# Fitting a nanobody to a Chromadorea HMG box domain-containing protein

The site on this HMG box domain-containing protein from Chromadorea poses a problem of mixed chemistry. Isoleucine, alanine and methionine side chains lie among polar and charged groups, spread over helices and loops. A nanobody has to cover the nonpolar surface while leaving nearby polar groups with either a partner or access to water.

Target sequence: MSKESKSKIVSKTITKRTTNKKKKDPNAPKKALSAYFLWLNDNRSSIKQPGMGVAEVAKAAGTIWRGMGAEDKAKWEKMAEDDKKRYATELENYKKSKGEEEDNGDDN

Starting nanobody: QVQLQESGGGLVQPGGSLRLSCAASGTTVSNNPWGWYRQAPGKERELVASILFKGNTFYAESVEGRFTISRDNVKNTLYLQMNSLKPEDTAMYYCRDIITESWGQGTQVTVSS

Co-folded model of the target and the binder:
């Protein structure tokens, strides 16, 4: 067991929250979504009722999802698998464009 | 205290119909999302149908087109109309208030020739 990893300074302490955070590149591809989040995005407005906070909506959504059988989740699992493929392709293209894009500046 | 009492189960021939009821007290069926679940012997309890607060419904593919979830706000009762019943629908059926996660005692549905 390495003692050095325990003693290293962890730079993610957010006391001031003004450290040099990496600028989000608007050309970077959006990360793949899970089957649950794909389903939730399509169903959140139907699950939310007046007066529910974010935590209650999340609890209700999770309870419904966990009760769904494998057959009912299959559409969303396929969409998630397709989204993983979309992300992998876009990430590869982004890495190529990043090597060629440096003299064009950013997209402001 | 939340109490849920299912009823309406029984023995029925394939192709038959049953209507399950869930009488609720200590909670309301009108504003919460509600579900019907079932558990066959040796299987996990699974969601069969749900009704959300806007009245939209969600069904397991195995029952789509055959089962209808509904509620009566005056009687504070949740229903599951089950038509064209098949032997694979044989299970203990439970209603559930999804917000409080309360369960009823269950009602047995047996579909046998």
């Amino acid at each position: 067991m390495s003692k050095e990893s325990k003693s290293k300074i962890v730079s993610k302490t957010i006391t001031k929250r003004t450290t040099n955070k990496k600028k989000k590149d608007p050309n970077a591809p959006k990360k793949a979504l899970s089957a649950y989040f794909l389903w939730l995005n399509d169903n959140r407005s139907s699950i939310k009722q007046p007066g529910m906070g974010v935590a209650e909506v999340a609890k209700a959504a999770g309870t419904i999802w966990r009760g769904m059988g494998a057959e009912d989740k299959a559409k969303w699992e396929k969409m998630a698998e397709d989204d993983k493929k979309r992300y992998a392709t876009e990430l590869e293209n982004y890495k190529k464009s990043k090597g060629e894009e440096e003299d064009n500046g950013d997209d402001n | 205290q939340v109490q849920l009492q299912e009823s309406g189960g029984g023995l029925v021939q394939p192709g038959g119909s049953l209507r399950l009821s869930c009488a609720a007290s200590g909670t309301t069926v009108s504003n919460n999302p509600w579900g019907w679940y079932r558990q066959a012997p040796g299987k996990e309890r699974e969601l069969v149908a749900s009704i959300l607060f806007k009245g939209n419904t969600f069904y397991a593919e195995s029952v789509e087109g055959r089962f209808t979830i509904s509620r009566d706000n005056v009687k504070n009762t949740l229903y599951l109309q089950m038509n064209s019943l098949k032997p694979e629908d044989t299970a203990m059926y439970y209603c559930r208030d999804i917000i409080t996660e309360s369960w009823g005692q269950g009602t047995q549905v047996t579909v046998s020739s």

Numbering runs sequentially along each chain and follows no antibody scheme. All structures and binding effects here are computed, so experiments might show something different. Each mutant is compared with the working design, the best one so far, which at first is the starting nanobody.

## I98T

Binder I98, in CDR3, rests against target A60 and T63. With threonine here, the nanobody is predicted to bind more weakly, and I98 stays. The model cannot place the mutant reliably, but a smaller, more polar side chain plausibly covers these helical residues less well.

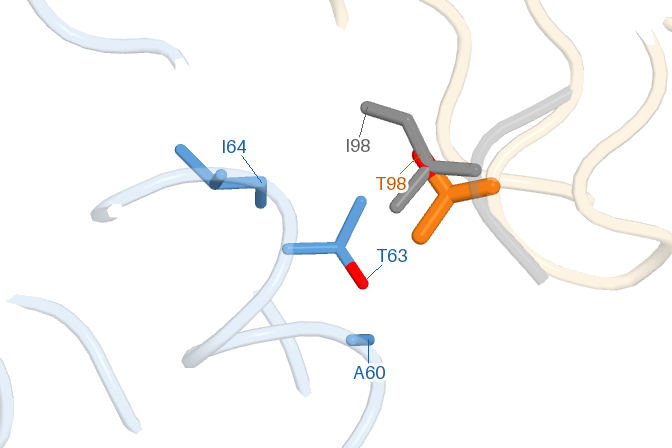
I98T is overlaid on the earlier pose near target A60, T63 and I64, with the old side chain gray, the new one orange and target residues blue. These views use one predicted model apiece and draw its polar contacts as dashes; the text goes by what most predictions agree on, which may be fewer bonds.

## F58I

In CDR2, binder F58 lies against target M68. The isoleucine mutant is a better predicted binder and becomes the working design. I58 only grazes target N43 and I64, so its contacts do not explain the gain. Removing the bulky ring may let neighboring residues settle more comfortably.

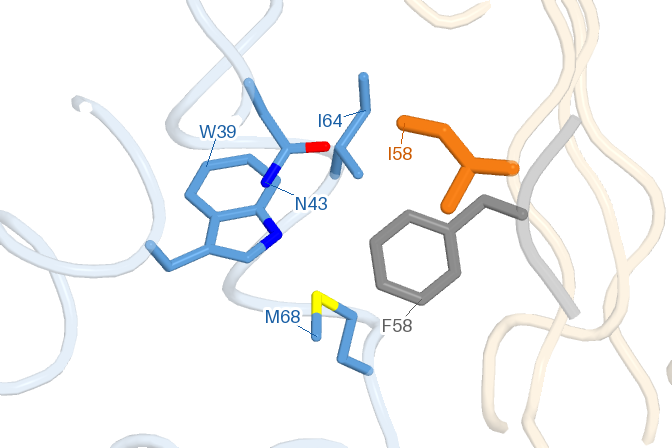
F58I is shown with target W39, N43, I64 and M68.

## F53L

The ring of binder F53, in CDR2, meets target loop residues Q49 and M52. Leucine makes the nanobody less likely to bind, by the model, and is not kept. No dependable pose emerges. Leucine is also hydrophobic, which suggests that the ring's size or flat shape matters.

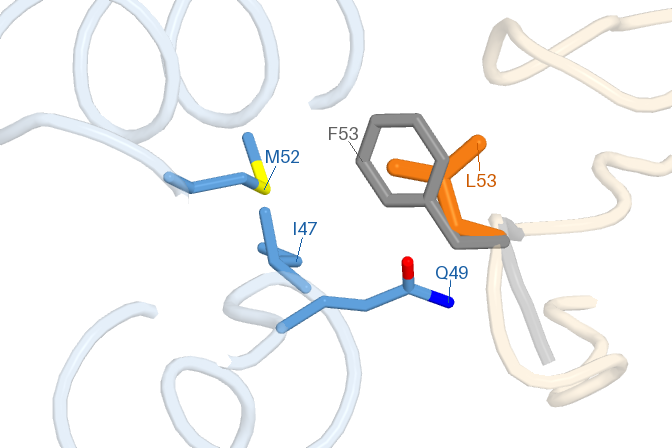
F53L is overlaid on the earlier pose beside target I47, Q49 and M52.

## N56G

Binder N56, also in CDR2, sits against target S46. Predicted binding is about the same with glycine, and the working design retains N56. G56 has no lasting contact with the target, so the asparagine's contact appears to contribute little at this stage.

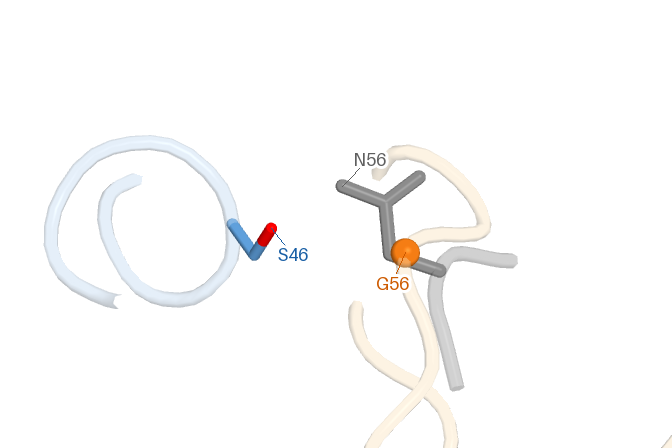
N56G appears next to target S46.

## F53K

This swap puts lysine in place of the binder ring that contacts target Q49 and M52. The mutant is predicted to bind far more weakly, and F53 remains. Its placement is uncertain, but a flexible, charged chain is probably a poor substitute for a broad nonpolar face against this loop.

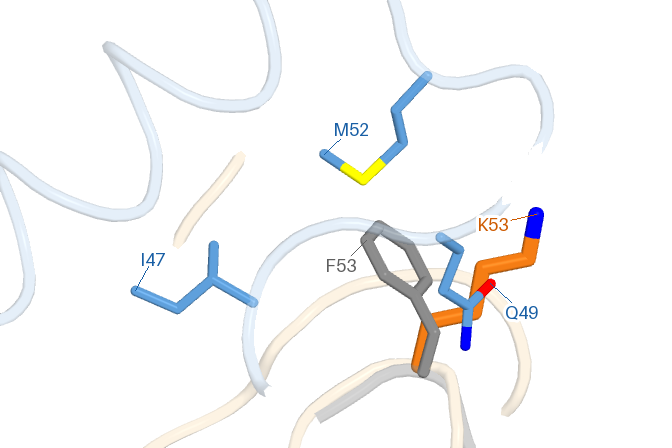
F53K is superimposed on the earlier pose with target I47, Q49 and M52.

## P33V

Binder P33, in CDR1, makes no consistent contact with the target. Valine gives a far better predicted binder and joins F58I in the working design. V33 nestles against target I47, while binder K54 gains a hydrogen bond to the backbone of target S45 and a backbone-to-backbone bond with target S46. Valine likely supplies useful hydrophobic contact, and removing proline's constraint may also help the binder's loops adjust.

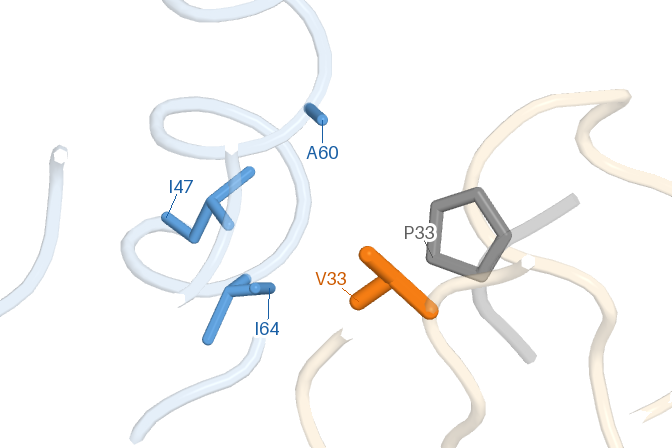
P33V is shown among target I47, A60 and I64.

## I99F

In CDR3, binder I99 lightly brushes target M52 and A60. By the model, the phenylalanine mutant is far less likely to bind, so I99 stays. There is no reliable pose to explain why, though the larger, rigid ring may not fit the available space.

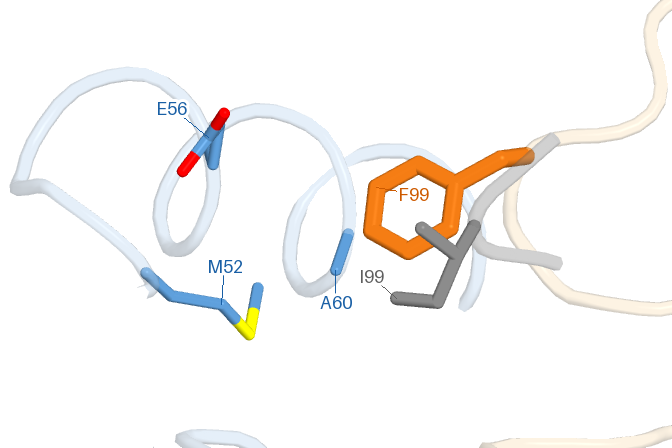
I99F appears with target M52, E56 and A60.

## E101D

Binder E101, in CDR3, forms a hydrogen bond with target T63. The aspartate mutant is predicted to bind more tightly, and the swap is carried forward. D101 itself has no stable target contact. Elsewhere, binder N32 gains hydrogen bonds to target Q49, including a backbone bond, and binder V33 picks up contact with target I64 as binder I98 loses it. Shortening the acid seems to help indirectly, by letting CDR1 engage more closely.

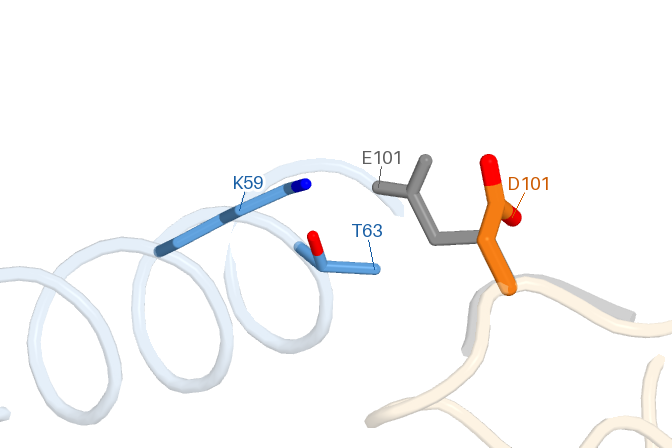
E101D is drawn beside target K59 and T63.

## S50I

Binder S50, in CDR2, just reaches target I64. Isoleucine yields a far poorer predicted binder and is dropped. I50 does press against target I64, and binder N31, E61 and I99 gain contacts. However, binder V33 loses target I64, and binder K54 loses its bond to the target S45 backbone. The added bulk may displace more useful interactions than it creates.

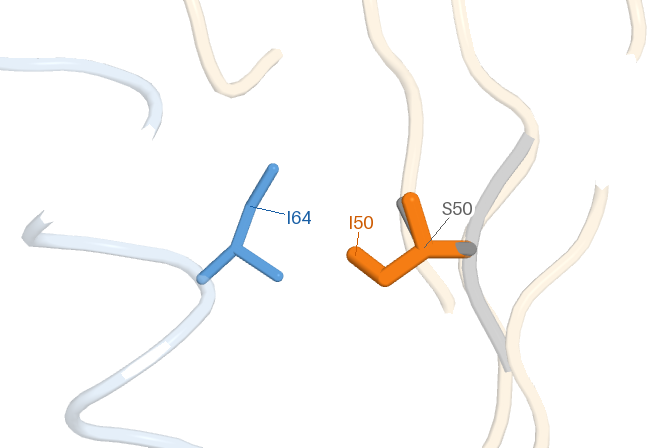
S50I is shown next to target I64.

## N31T

In CDR1, binder N31 makes glancing contact with target Q49. Threonine leaves predicted binding essentially unchanged, and N31 is retained. T31 touches the same glutamine just as lightly, consistent with an edge position that accepts either small polar side chain.

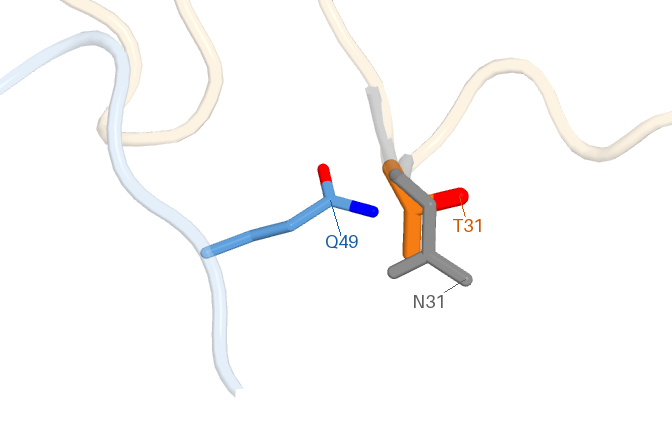
N31T appears beside target Q49.

## F53V

Binder F53 now lies against target Q49 and P50 and shares a backbone hydrogen bond with target S46. With valine, predicted binding is far weaker, so F53 stays. V53 keeps the backbone bond and contacts target I47 and Q49, but not P50. Although binder N31 and I99 gain contacts, binder N32 loses its bonds to target Q49, and binder K54 loses its backbone bond with target S46. The ring may hold the target loop where these bonds can form.

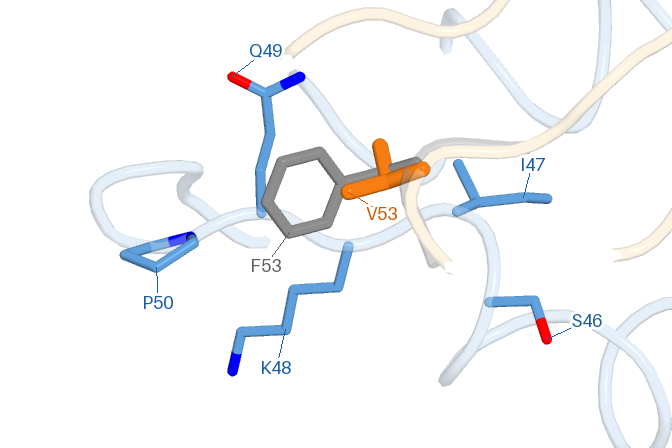
F53V is shown along target S46, I47, K48, Q49 and P50.

## F53I

Here isoleucine replaces the binder ring that covers target Q49 and P50. This mutant is a far poorer predicted binder and is set aside. I53 preserves the backbone bond and touches target S46, I47 and Q49, while binder N31, K54 and N56 gain hydrogen bonds. Yet binder N32 again loses its bonds to target Q49, and framework L47 of the binder loses its backbone bond with target G67. A branched aliphatic chain apparently seats the nanobody differently than a flat ring does.

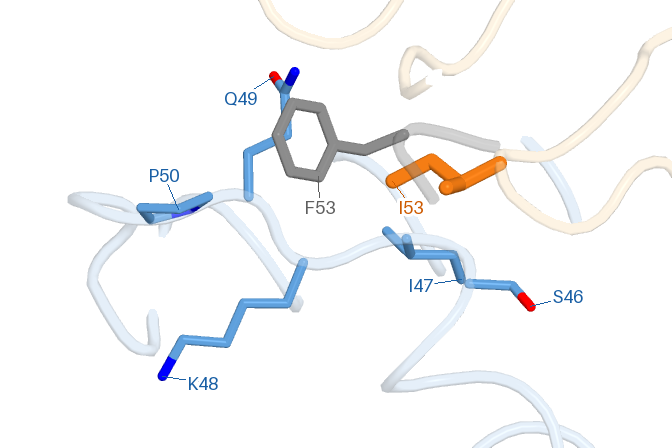
F53I is drawn with target S46, I47, K48, Q49 and P50.

## S50R

Arginine replaces binder S50, which skims target I64. The model makes this mutant far less likely to bind, and serine remains. No trustworthy pose is available, but a long, charged side chain probably suits neither the space nor the nonpolar neighbor.

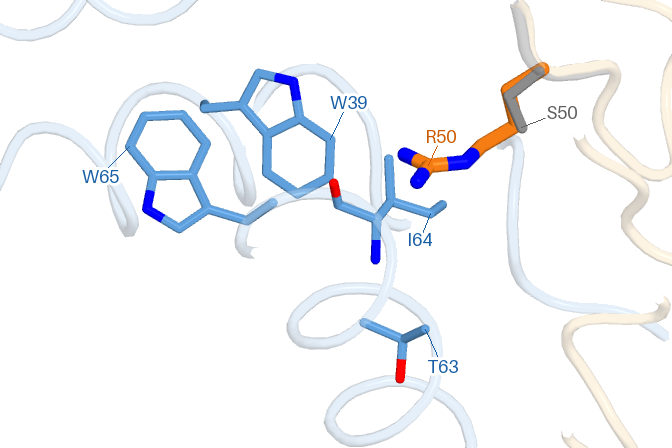
S50R is overlaid on the earlier pose near target W39, T63, I64 and W65.

## I98R

Binder I98 still rests on target A60 and T63. The arginine mutant is predicted to bind far more weakly and is not adopted. Its contacts cannot be assigned with confidence. Taken with I98T, the result suggests that this patch prefers a medium-sized nonpolar partner.

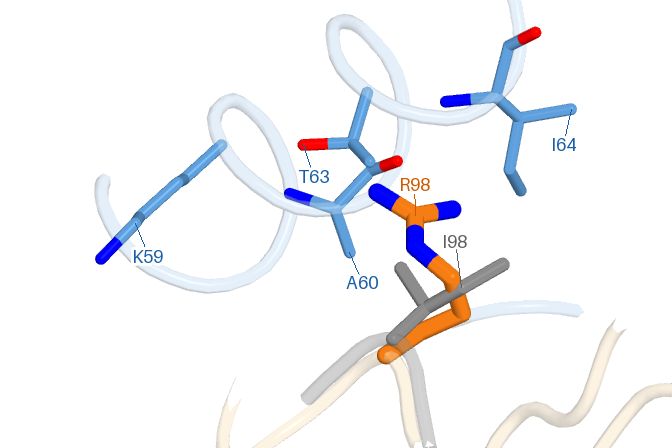
I98R is superimposed on the earlier pose with target K59, A60, T63 and I64.

## L52I

Binder L52, in CDR2, fits against target S46 and I47. Its isomer isoleucine gives a far poorer predicted binder, so L52 is kept. The mutant has no well-defined pose. Because size and hydrophobicity hardly change, branching closer to the backbone is the likely problem.

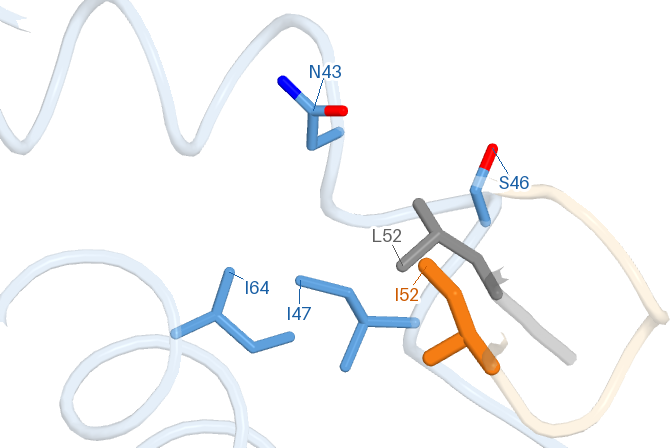
L52I appears among target N43, S46, I47 and I64.

## S50N

This swap exchanges binder S50, in slight contact with target I64, for another neutral polar residue. Predicted binding is far weaker with asparagine, and S50 stays. N50 lies against target I64, and binder N31 and I99 gain contacts, but binder V33 loses target I64 and binder N32 loses its bonds to target Q49. Nonpolar, charged and polar replacements all fare badly here, pointing to size as the probable limit.

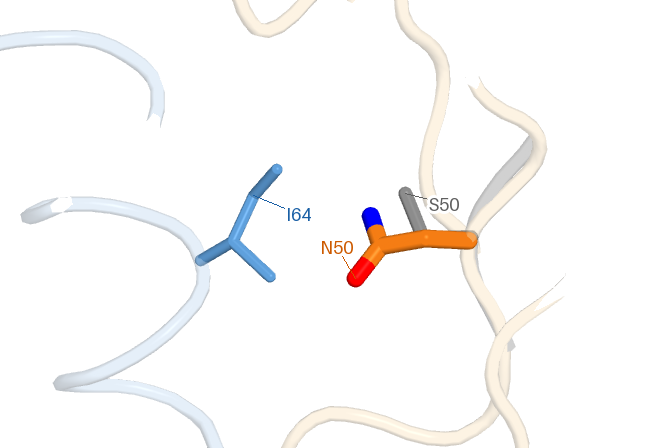
S50N is drawn beside target I64.

## R96G

Binder R96, in CDR3, has only marginal contact with target T63. The glycine mutant is less likely to bind, by the model, and R96 is retained. G96 makes no persistent target contact. Binder Y37 gains a hydrogen bond to the target T63 backbone and binder I99 meets target M52, but binder V33 loses target I64 and binder K54 loses its bond to target S45. Arginine may support the shape of CDR3, which glycine would loosen.

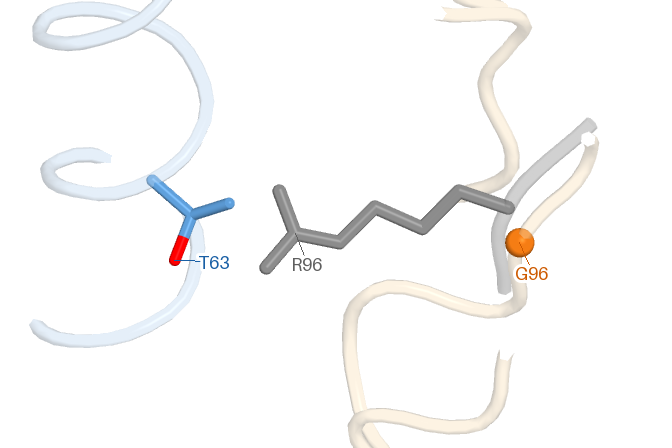
R96G is shown near target T63.

## P33V+F58I+E101D

The best design overall carries P33V+F58I+E101D. It is predicted to bind far more tightly than the starting nanobody, and its modelled interface is moderately confident.

Final sequence: QVQLQESGGGLVQPGGSLRLSCAASGTTVSNNVWGWYRQAPGKERELVASILFKGNTIYAESVEGRFTISRDNVKNTLYLQMNSLKPEDTAMYYCRDIITDSWGQGTQVTVSS

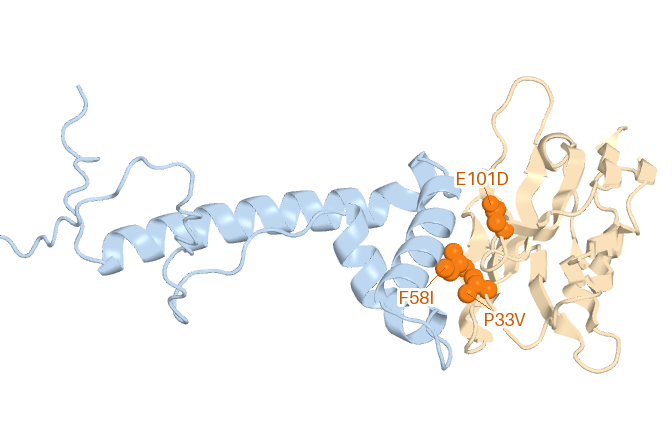
The final complex shows the target in pale blue and the binder in pale orange, with the side chains changed by P33V+F58I+E101D as orange spheres.

## What this target wants from a binder

The predictions favor closely fitted aliphatic side chains over the target's helices: binder V33 on target I47 and I64, binder L52 on target S46 and I47, and binder I98 on target A60 and T63. Against target Q49 and P50, they prefer the aromatic ring of binder F53 to every replacement tried.

Modelled hydrogen bonds border this core. They join binder N32 to target Q49, binder F53 and K54 to the target backbone around S45 and S46, and binder L47 to target G67. The predictions also favor isoleucine over phenylalanine at binder position 58 and aspartate over glutamate at 101, although neither makes much direct contact.

On the binder, the predictions argue against enlarging S50, moving the branch of L52, making I98 polar or charged, putting phenylalanine at 99, or cutting R96 back to glycine. Several poorer predicted binders gain new contacts while losing those of binder N32, V33 or K54, so a swap is best judged by its effect on the whole interface.